# Fitting an antibody to a BrnT family toxin

An arginine sits just inside the N-terminus of our target, a bacterial BrnT family toxin, offering both a positive charge and a long side chain to lean against. Around it, loops, strands and a helix make up the site for an antibody Fv. The structures and outcomes described here are all computed, and none comes from a binding experiment.

Target: MKRQSDFEWDSEKDKSNQKKHGVSFALAQLAFLDEHRVILEDLEHSRDEKRYYCLGRIADGIMTVRFTYRQDKIKIIGAGYWRKGKQIYERENKIHG

Starting design: VH: QVQLQQWGAGLLKPSETLSLTCAVYGGSFRNKSISWIRQPPGKGLEWIGEIDHSGNTNYNPSLKSRVTMSVDTSKNQFSLKVSSVTAADTAVYFCARTDLVLSTIAVWGKGTTVTVSS VL: QSVLTQPPSASGTPGQRVSISCSGSSSLLEGNVVWWYQQLPGTAPKLLIFINDLRPSGVPDRFSGSKSGTSASLAISGLRSEDEADYYCAAFDKSQSQDVFGTGTKVTVL

Co-folded model of the target and the binder:
Amino acid sequence: MKRQSDFEWDSEKDKSNQKKHGVSFALAQLAFLDEHRVILEDLEHSRDEKRYYCLGRIADGIMTVRFTYRQDKIKIIGAGYWRKGKQIYERENKIHG
Amino acid sequence: QVQLQQWGAGLLKPSETLSLTCAVYGGSFRNKSISWIRQPPGKGLEWIGEIDHSGNTNYNPSLKSRVTMSVDTSKNQFSLKVSSVTAADTAVYFCARTDLVLSTIAVWGKGTTVTVSS
Amino acid sequence: QSVLTQPPSASGTPGQRVSISCSGSSSLLEGNVVWWYQQLPGTAPKLLIFINDLRPSGVPDRFSGSKSGTSASLAISGLRSEDEADYYCAAFDKSQSQDVFGTGTKVTVL
């Protein structure tokens, strides 16, 4: 049973994400609190290190957060409000609960 | 919404085995565990341990010799047993759902009072 | 033995700012994160702050958390009578694979 206990990220990627998508990685952490969040492997970008999406609801809508697991931490690598992520979230939540 | 419902014997004699059950309604067990936490009257919270839906456990080292947790996956029911109880085991016992991705205990049951006669 | 130490009590008048410290060993807190729980009388604890300083949906912004080195702090600004409760910090002890709760602080609104 593996536990994650913290987030980390590259500060320059966070700044770039804010400029490109209007979303900070600090805000992206809140998507993980959604009890109905959906976590999926990003098969296109999972080569030597597995990459994932977290699809979670926050105040402004359903956010898509790109991340990877680093030891006992979650490394956020991108975040935004993407239509495909919202669609998957809504579909999976009819099935999951 | 995820909901937790608890039940079990509330009054025990010394040396008996405490047995509590927590049923989990709604939500996925992906990346989740069920934790048990107790609180003696007027005192603080003590983590007892956790169990995931596959039956993997972590126990508080100070209680490990007396604690057993199990899961009935067909009913999504999680059980706590504490053997050889004494008056020191008198407490409110909570089950709670732990998010393994966040290492956070976010959803708590209402608690079950267990009294061990002196 | 992993221990998170809090003052046993704290008090203030309505509108004041109250701070609650949480300290522990460097192995428990340094490079680790802290959660805070509010427990109103007769109820189960409620998650108030996660990952040092983040507020879940529904938690007022007058609650704030911080962490520095081997110490963490919860602050309640604009204290209200409904804030009278017990407050617990918590952390995950990686070496023992166990959650550790702080000793608890009773906040009284005068």

Heavy and light chain residues carry the prefixes H: and L:, while target residues have none. Numbering runs sequentially along each chain. Every step mutates the incumbent, the best design so far, and is judged against it.

## Step 1: What does H:T98R do?

Prediction: The variant is a poorer predicted binder, so the starting design stays.

H:T98, in CDR-H3, only grazes R3. With arginine there, the binding pose becomes uncertain. A long, positive side chain may be unwelcome so near the target's own arginine.

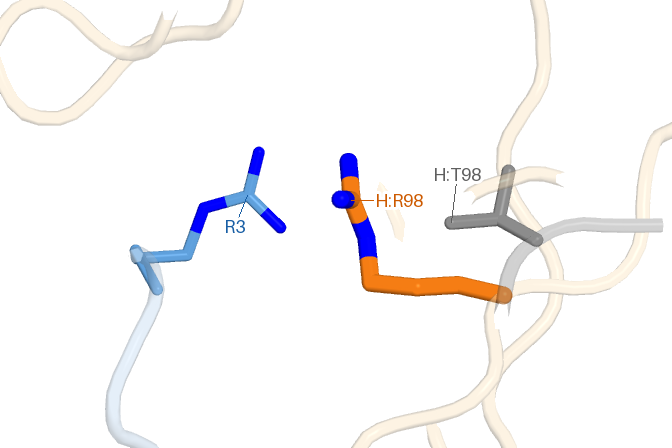
H:T98R beside R3, with the old side chain in gray, the new one in orange and the target in blue. These views use one predicted model apiece and draw its polar contacts as dashes; the description keeps to bonds found in a majority of the models.

## Step 2: How does H:N31D fare?

Prediction: Predicted binding is improved, and this design becomes the incumbent.

In CDR-H1, H:N31 brushes I39. The aspartate lightly touches R37 as well, and elsewhere H:V101 now packs against R37. No new salt bridge appears, but a negative charge near that arginine plausibly helps.

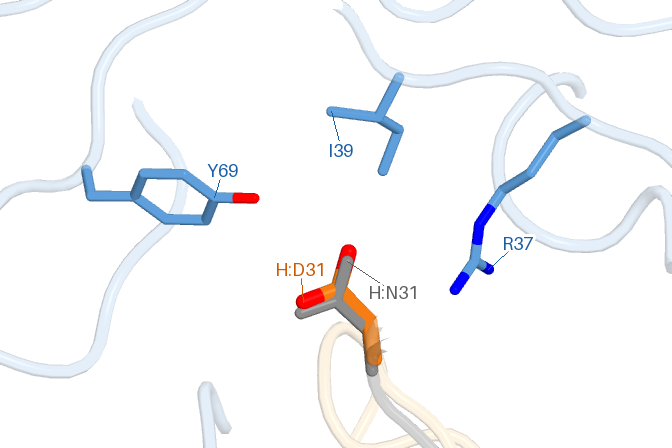
H:N31D with target residues R37, I39 and Y69.

## Step 3: What happens with L:F92D?

Prediction: The mutation is strongly disfavored by the calculation and is dropped.

The ring of L:F92, in CDR-L3, rests against R3. An acid might seem a natural partner for arginine, yet the aspartate variant cannot be placed reliably. This position probably supplies a broad packing surface that a small charged group cannot replace.

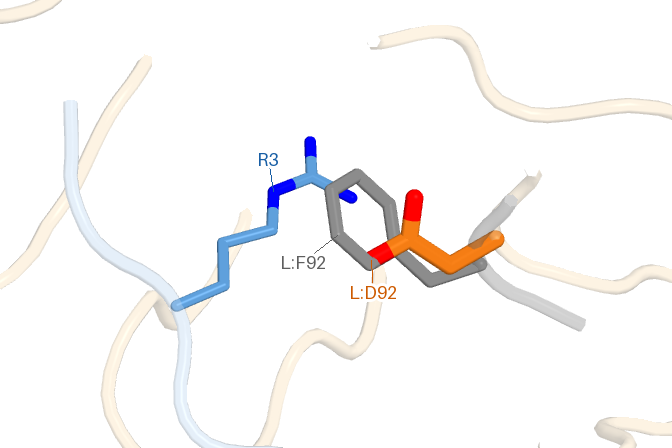
L:F92D next to target residue R3.

## Step 4: What is the effect of H:E50D/H:L100I?

Prediction: The pair is inferior by the score, and neither mutation is kept.

In CDR-H2, H:E50 forms a salt bridge with R3 and packs against M1. The shorter aspartate keeps only the bridge. In CDR-H3, isoleucine preserves the leucine's packing with M1 and R3 and its backbone hydrogen bond with Q4.

Elsewhere, H:S103 gains a hydrogen bond to R3, but H:D52 loses M1 and H:V101 loses R37. Thinner packing around M1 is a reasonable suspect, although the two mutations cannot be judged separately.

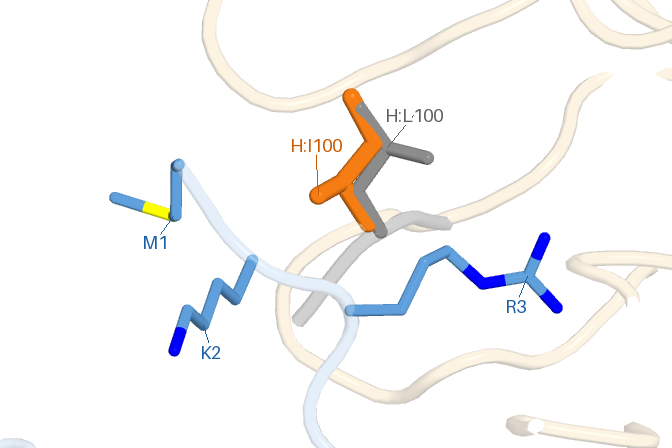
The H:L100I mutation with target residues M1, K2 and R3.

## Step 5: How does H:D99Q compare?

Prediction: Predicted binding is sharply reduced, and the incumbent stands.

H:D99, in CDR-H3, makes a salt bridge with R37. Glutamine is polar but neutral, and the variant has no dependable pose. The charge likely matters, perhaps all the more because the positive H:K32 also lies near R37.

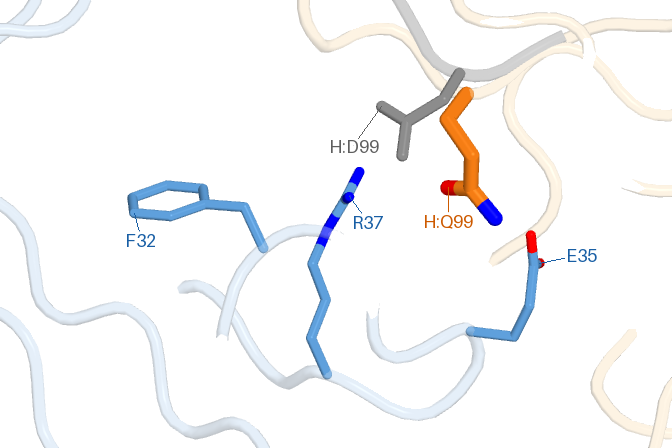
H:D99Q laid onto the earlier design's pose, with target residues F32, E35 and R37.

## Step 6: What does H:S103V do?

Prediction: This is a far poorer predicted binder, so serine stays.

H:S103, in CDR-H3, hydrogen-bonds to the backbone of Q4 through both its main chain and its side chain. Valine has no hydroxyl and adds a branch close to the backbone. The resulting pose is too uncertain to read, but this close approach seems suited to a small polar residue.

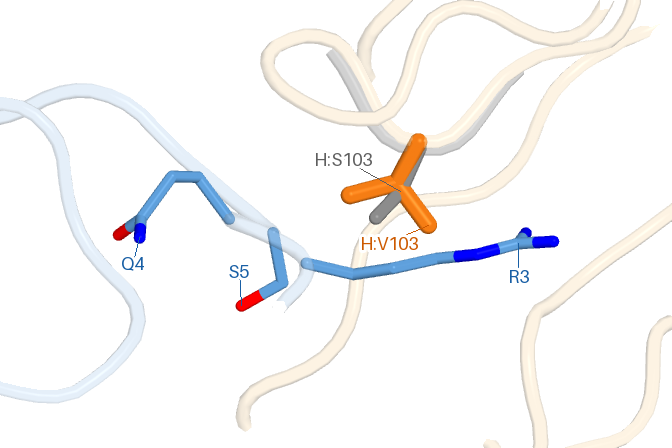
H:S103V alongside target residues R3, Q4 and S5.

## Step 7: What happens with H:L100Q?

Prediction: The mutation is predicted to impair binding and is set aside.

Like leucine, glutamine lies against M1 and R3 and keeps the backbone hydrogen bond with Q4. The contacts therefore do not explain the loss. One possibility is that a polar amide is a poorer match for the methionine and the nonpolar stem of the arginine.

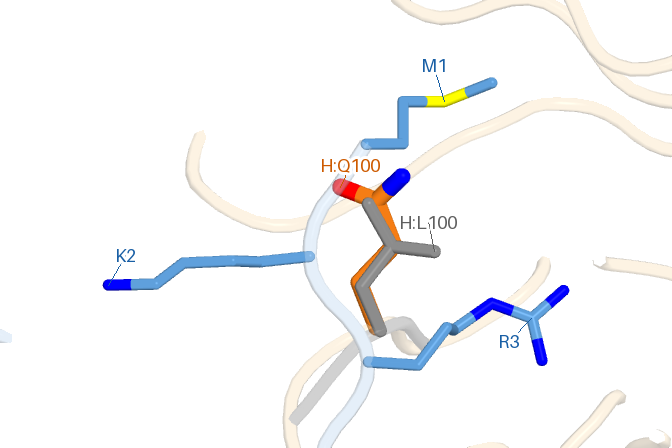
H:L100Q with target residues M1, K2 and R3.

## Step 8: How does H:V101A/H:S103G fare?

Prediction: The pair is far inferior by the score, leaving the incumbent in place.

In CDR-H3, H:V101 nestles against F32, R37 and I74, while H:S103 bonds to the backbone of Q4. Trimming both side chains leaves the complex without a trustworthy pose. Lost hydrophobic bulk, the missing hydroxyl and a more flexible loop could each contribute.

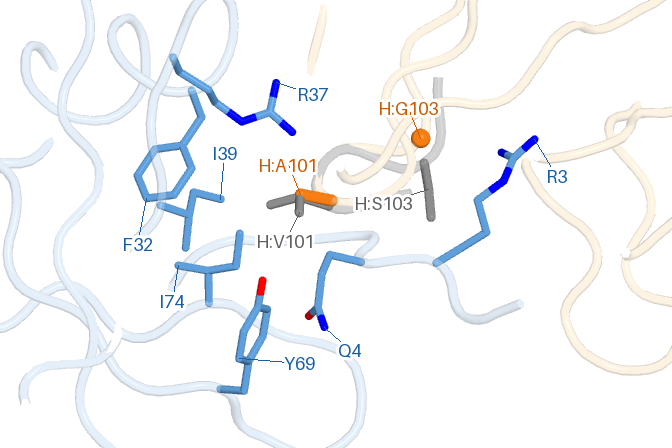
H:V101A/H:S103G among target residues including R3, Q4, F32, R37 and I74.

## Step 9: What is the effect of H:V101I/L:I51Q?

Prediction: The calculation favors the pair, and both mutations are carried forward.

H:I101 retains the packing with F32 and I74 but gives up R37. In CDR-L2, L:Q51 lies against F7, as the isoleucine does, and adds hydrogen bonds to D6 and Q29. Meanwhile, H:S103 trades its side-chain bond to the Q4 backbone for one to R3.

Glutamine appears to suit a spot where polar groups border an aromatic ring, and isoleucine may fill the hydrophobic patch more fully. Because they arrive together, neither can claim the gain alone.

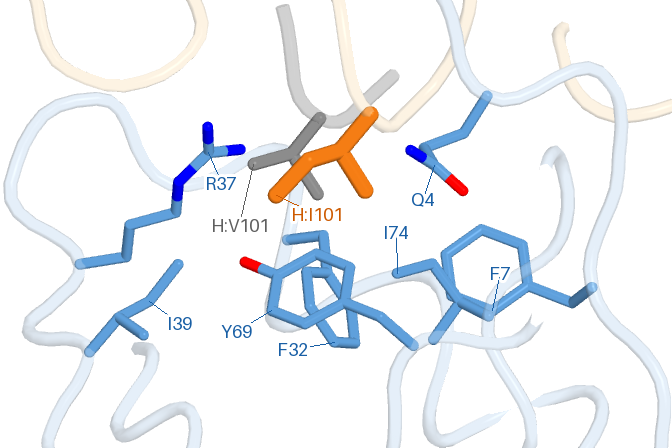
The H:V101I mutation among target residues including F7, F32, R37 and I74.

## Step 10: How does L:F92N compare?

Prediction: Predicted binding is reduced, so phenylalanine remains.

Asparagine still packs against R3, while elsewhere H:R30 loses a hydrogen bond to the backbone of I39. The penalty is milder than for aspartate in step 3, though against a different incumbent. Both results suggest that R3 is better served here by a large aromatic face.

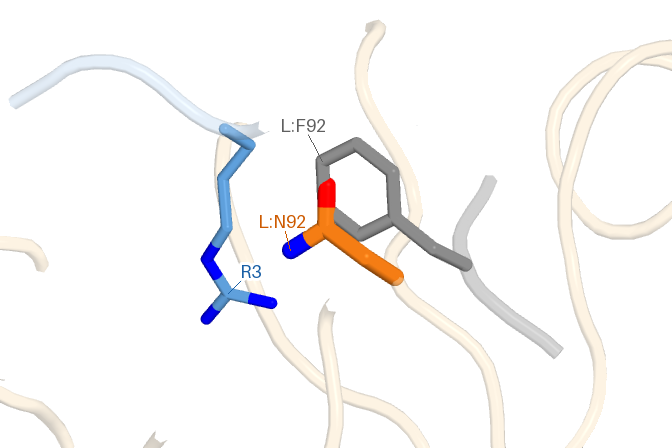
L:F92N next to target residue R3.

## Step 11: What does L:L54S do?

Prediction: The variant is disfavored by the calculation and goes no further.

L:L54, in CDR-L2, leans on Q29 in the target's helix, whereas serine scarcely reaches it. Even a polar target residue offers a surface for packing, and serine is probably too short to use it.

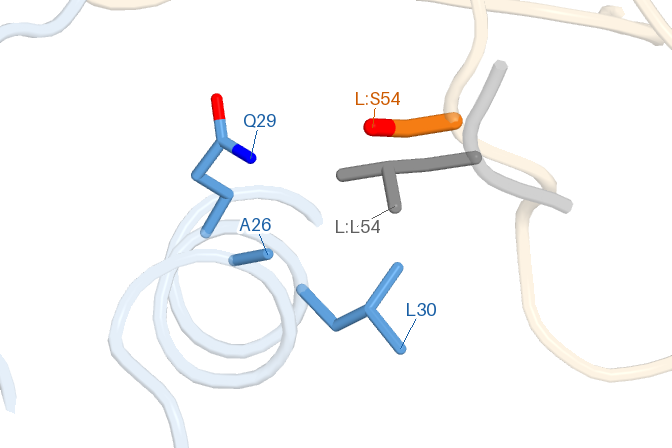
L:L54S with target residues A26, Q29 and L30.

## Step 12: What happens with L:D99E?

Prediction: Predicted binding is essentially unchanged, and the incumbent keeps its aspartate.

Either acid at this CDR-L3 position forms a salt bridge with R3. The site apparently has room for an extra methylene group but gains nothing from it.

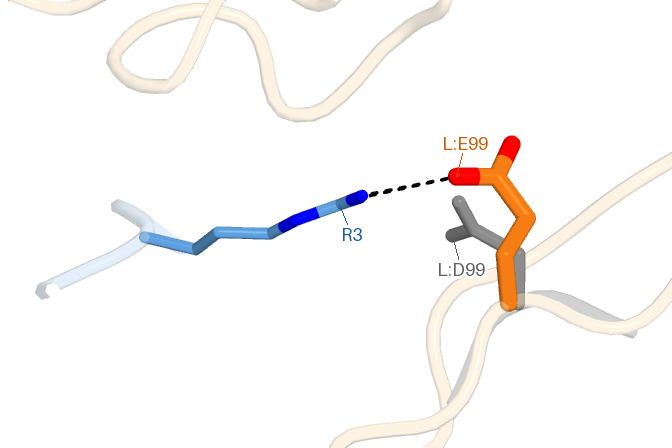
L:D99E beside target residue R3.

## Step 13: How does H:L100R/L:L54I fare?

Prediction: The double mutant is a poorer predicted binder and is discarded.

H:R100 keeps the leucine's contacts, adds packing with K2 and hydrogen-bonds to the backbones of M1 and K2. It also brings a positive charge close to R3. L:I54 still rests on Q29, and H:I101 picks up R37.

Charge repulsion may outweigh the added contacts, although a cost from the light chain mutation cannot be excluded.

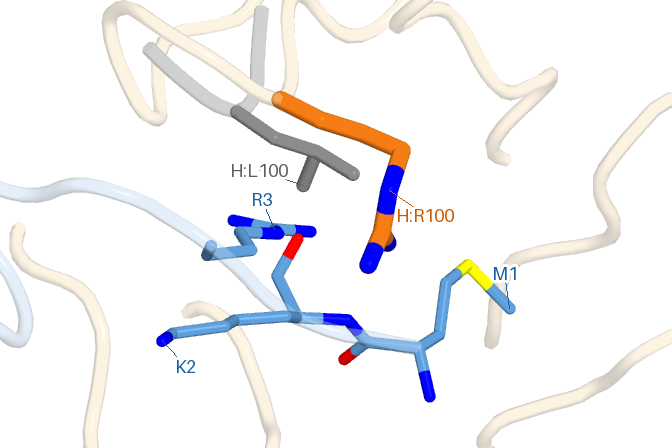
The H:L100R mutation with target residues M1, K2 and R3.

## Step 14: What is the effect of H:I101Y?

Prediction: Tyrosine is inferior by the score, so isoleucine stays.

Beyond the isoleucine's partners F32 and I74, the ring reaches R37, I39, F67 and Y69, and forms a hydrogen bond with Y69. Elsewhere, H:N56 loses its packing with M1. The wider reach does not account for a poorer result, but so bulky a residue might strain the fit of the surrounding loops.

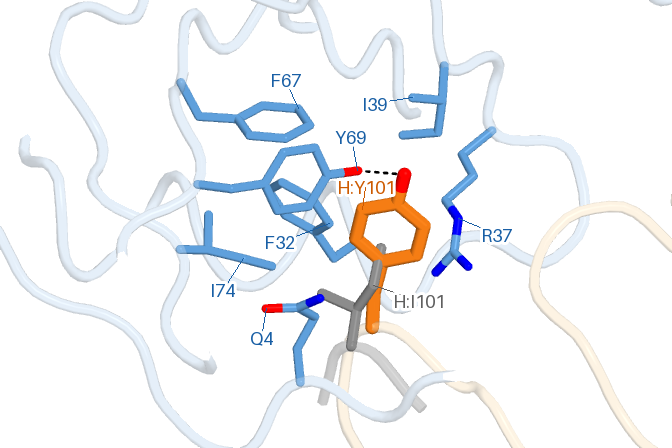
H:I101Y among target residues including F32, R37, I39, F67, Y69 and I74.

## Step 15: How does H:T104L compare?

Prediction: The mutation is predicted to improve binding and joins the incumbent.

H:T104, in CDR-H3, has no consistent contact with the target, and leucine only skims R3. Elsewhere, H:S103 regains its hydrogen bond to the Q4 backbone, and the framework residue L:L47 comes to rest on L33. The benefit may be indirect, with leucine settling the loop into a more favorable shape.

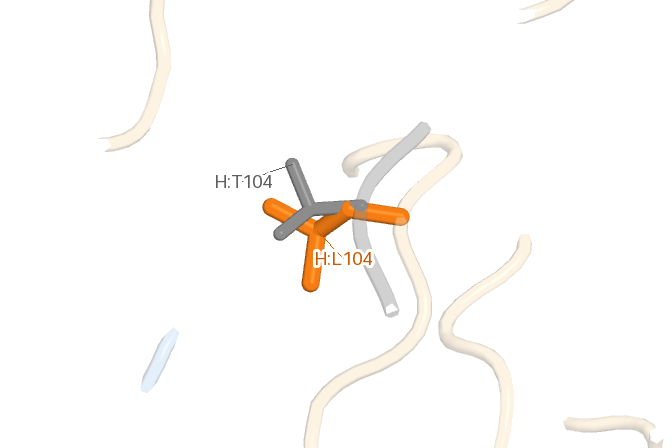
H:T104L, with no target residue near enough to be drawn.

## The best design

The design from step 15 ranks highest. It carries H:N31D/H:V101I/H:T104L/L:I51Q and is a far better predicted binder than the start.

Final design: VH: QVQLQQWGAGLLKPSETLSLTCAVYGGSFRDKSISWIRQPPGKGLEWIGEIDHSGNTNYNPSLKSRVTMSVDTSKNQFSLKVSSVTAADTAVYFCARTDLILSLIAVWGKGTTVTVSS VL: QSVLTQPPSASGTPGQRVSISCSGSSSLLEGNVVWWYQQLPGTAPKLLIFQNDLRPSGVPDRFSGSKSGTSASLAISGLRSEDEADYYCAAFDKSQSQDVFGTGTKVTVL

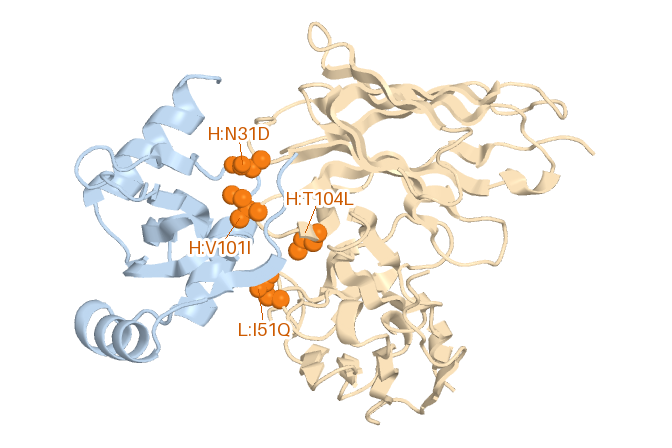
The final complex, with the target in pale blue, the binder in pale orange and the side chains that differ from the start as orange spheres.

## What this target wants from a binder

Around R3, the predictions favor acids combined with packing surfaces. H:E50 and L:D99 supply salt bridges, with glutamate serving about as well at the latter. L:F92 supplies an aromatic face, and H:L100 lays a nonpolar side chain against M1 and R3. Near R37, negative charge is favored at H:D99 and H:D31.

The hydrophobic patch of F7, F32, L33 and I74 is met by the aliphatic H:I101 and H:L102, with L:F50 covering L30 and L33. The latter two binder residues are untested here, as is the salt bridge from H:R97 to E35. The calculation also favors a small hydroxyl at H:S103, enough length at L:L54 to reach Q29, and leucine at H:L104. An amide at L:Q51, facing D6 and Q29, is favored in combination with H:I101.

The predictions argue against adding positive charge near R3, neutralizing H:D99, replacing H:S103 with valine, swapping the packing residues L:F92, H:L100 or L:L54 for polar ones, and enlarging H:I101 to tyrosine. On this surface, matching size and charge appears to matter more than touching additional residues.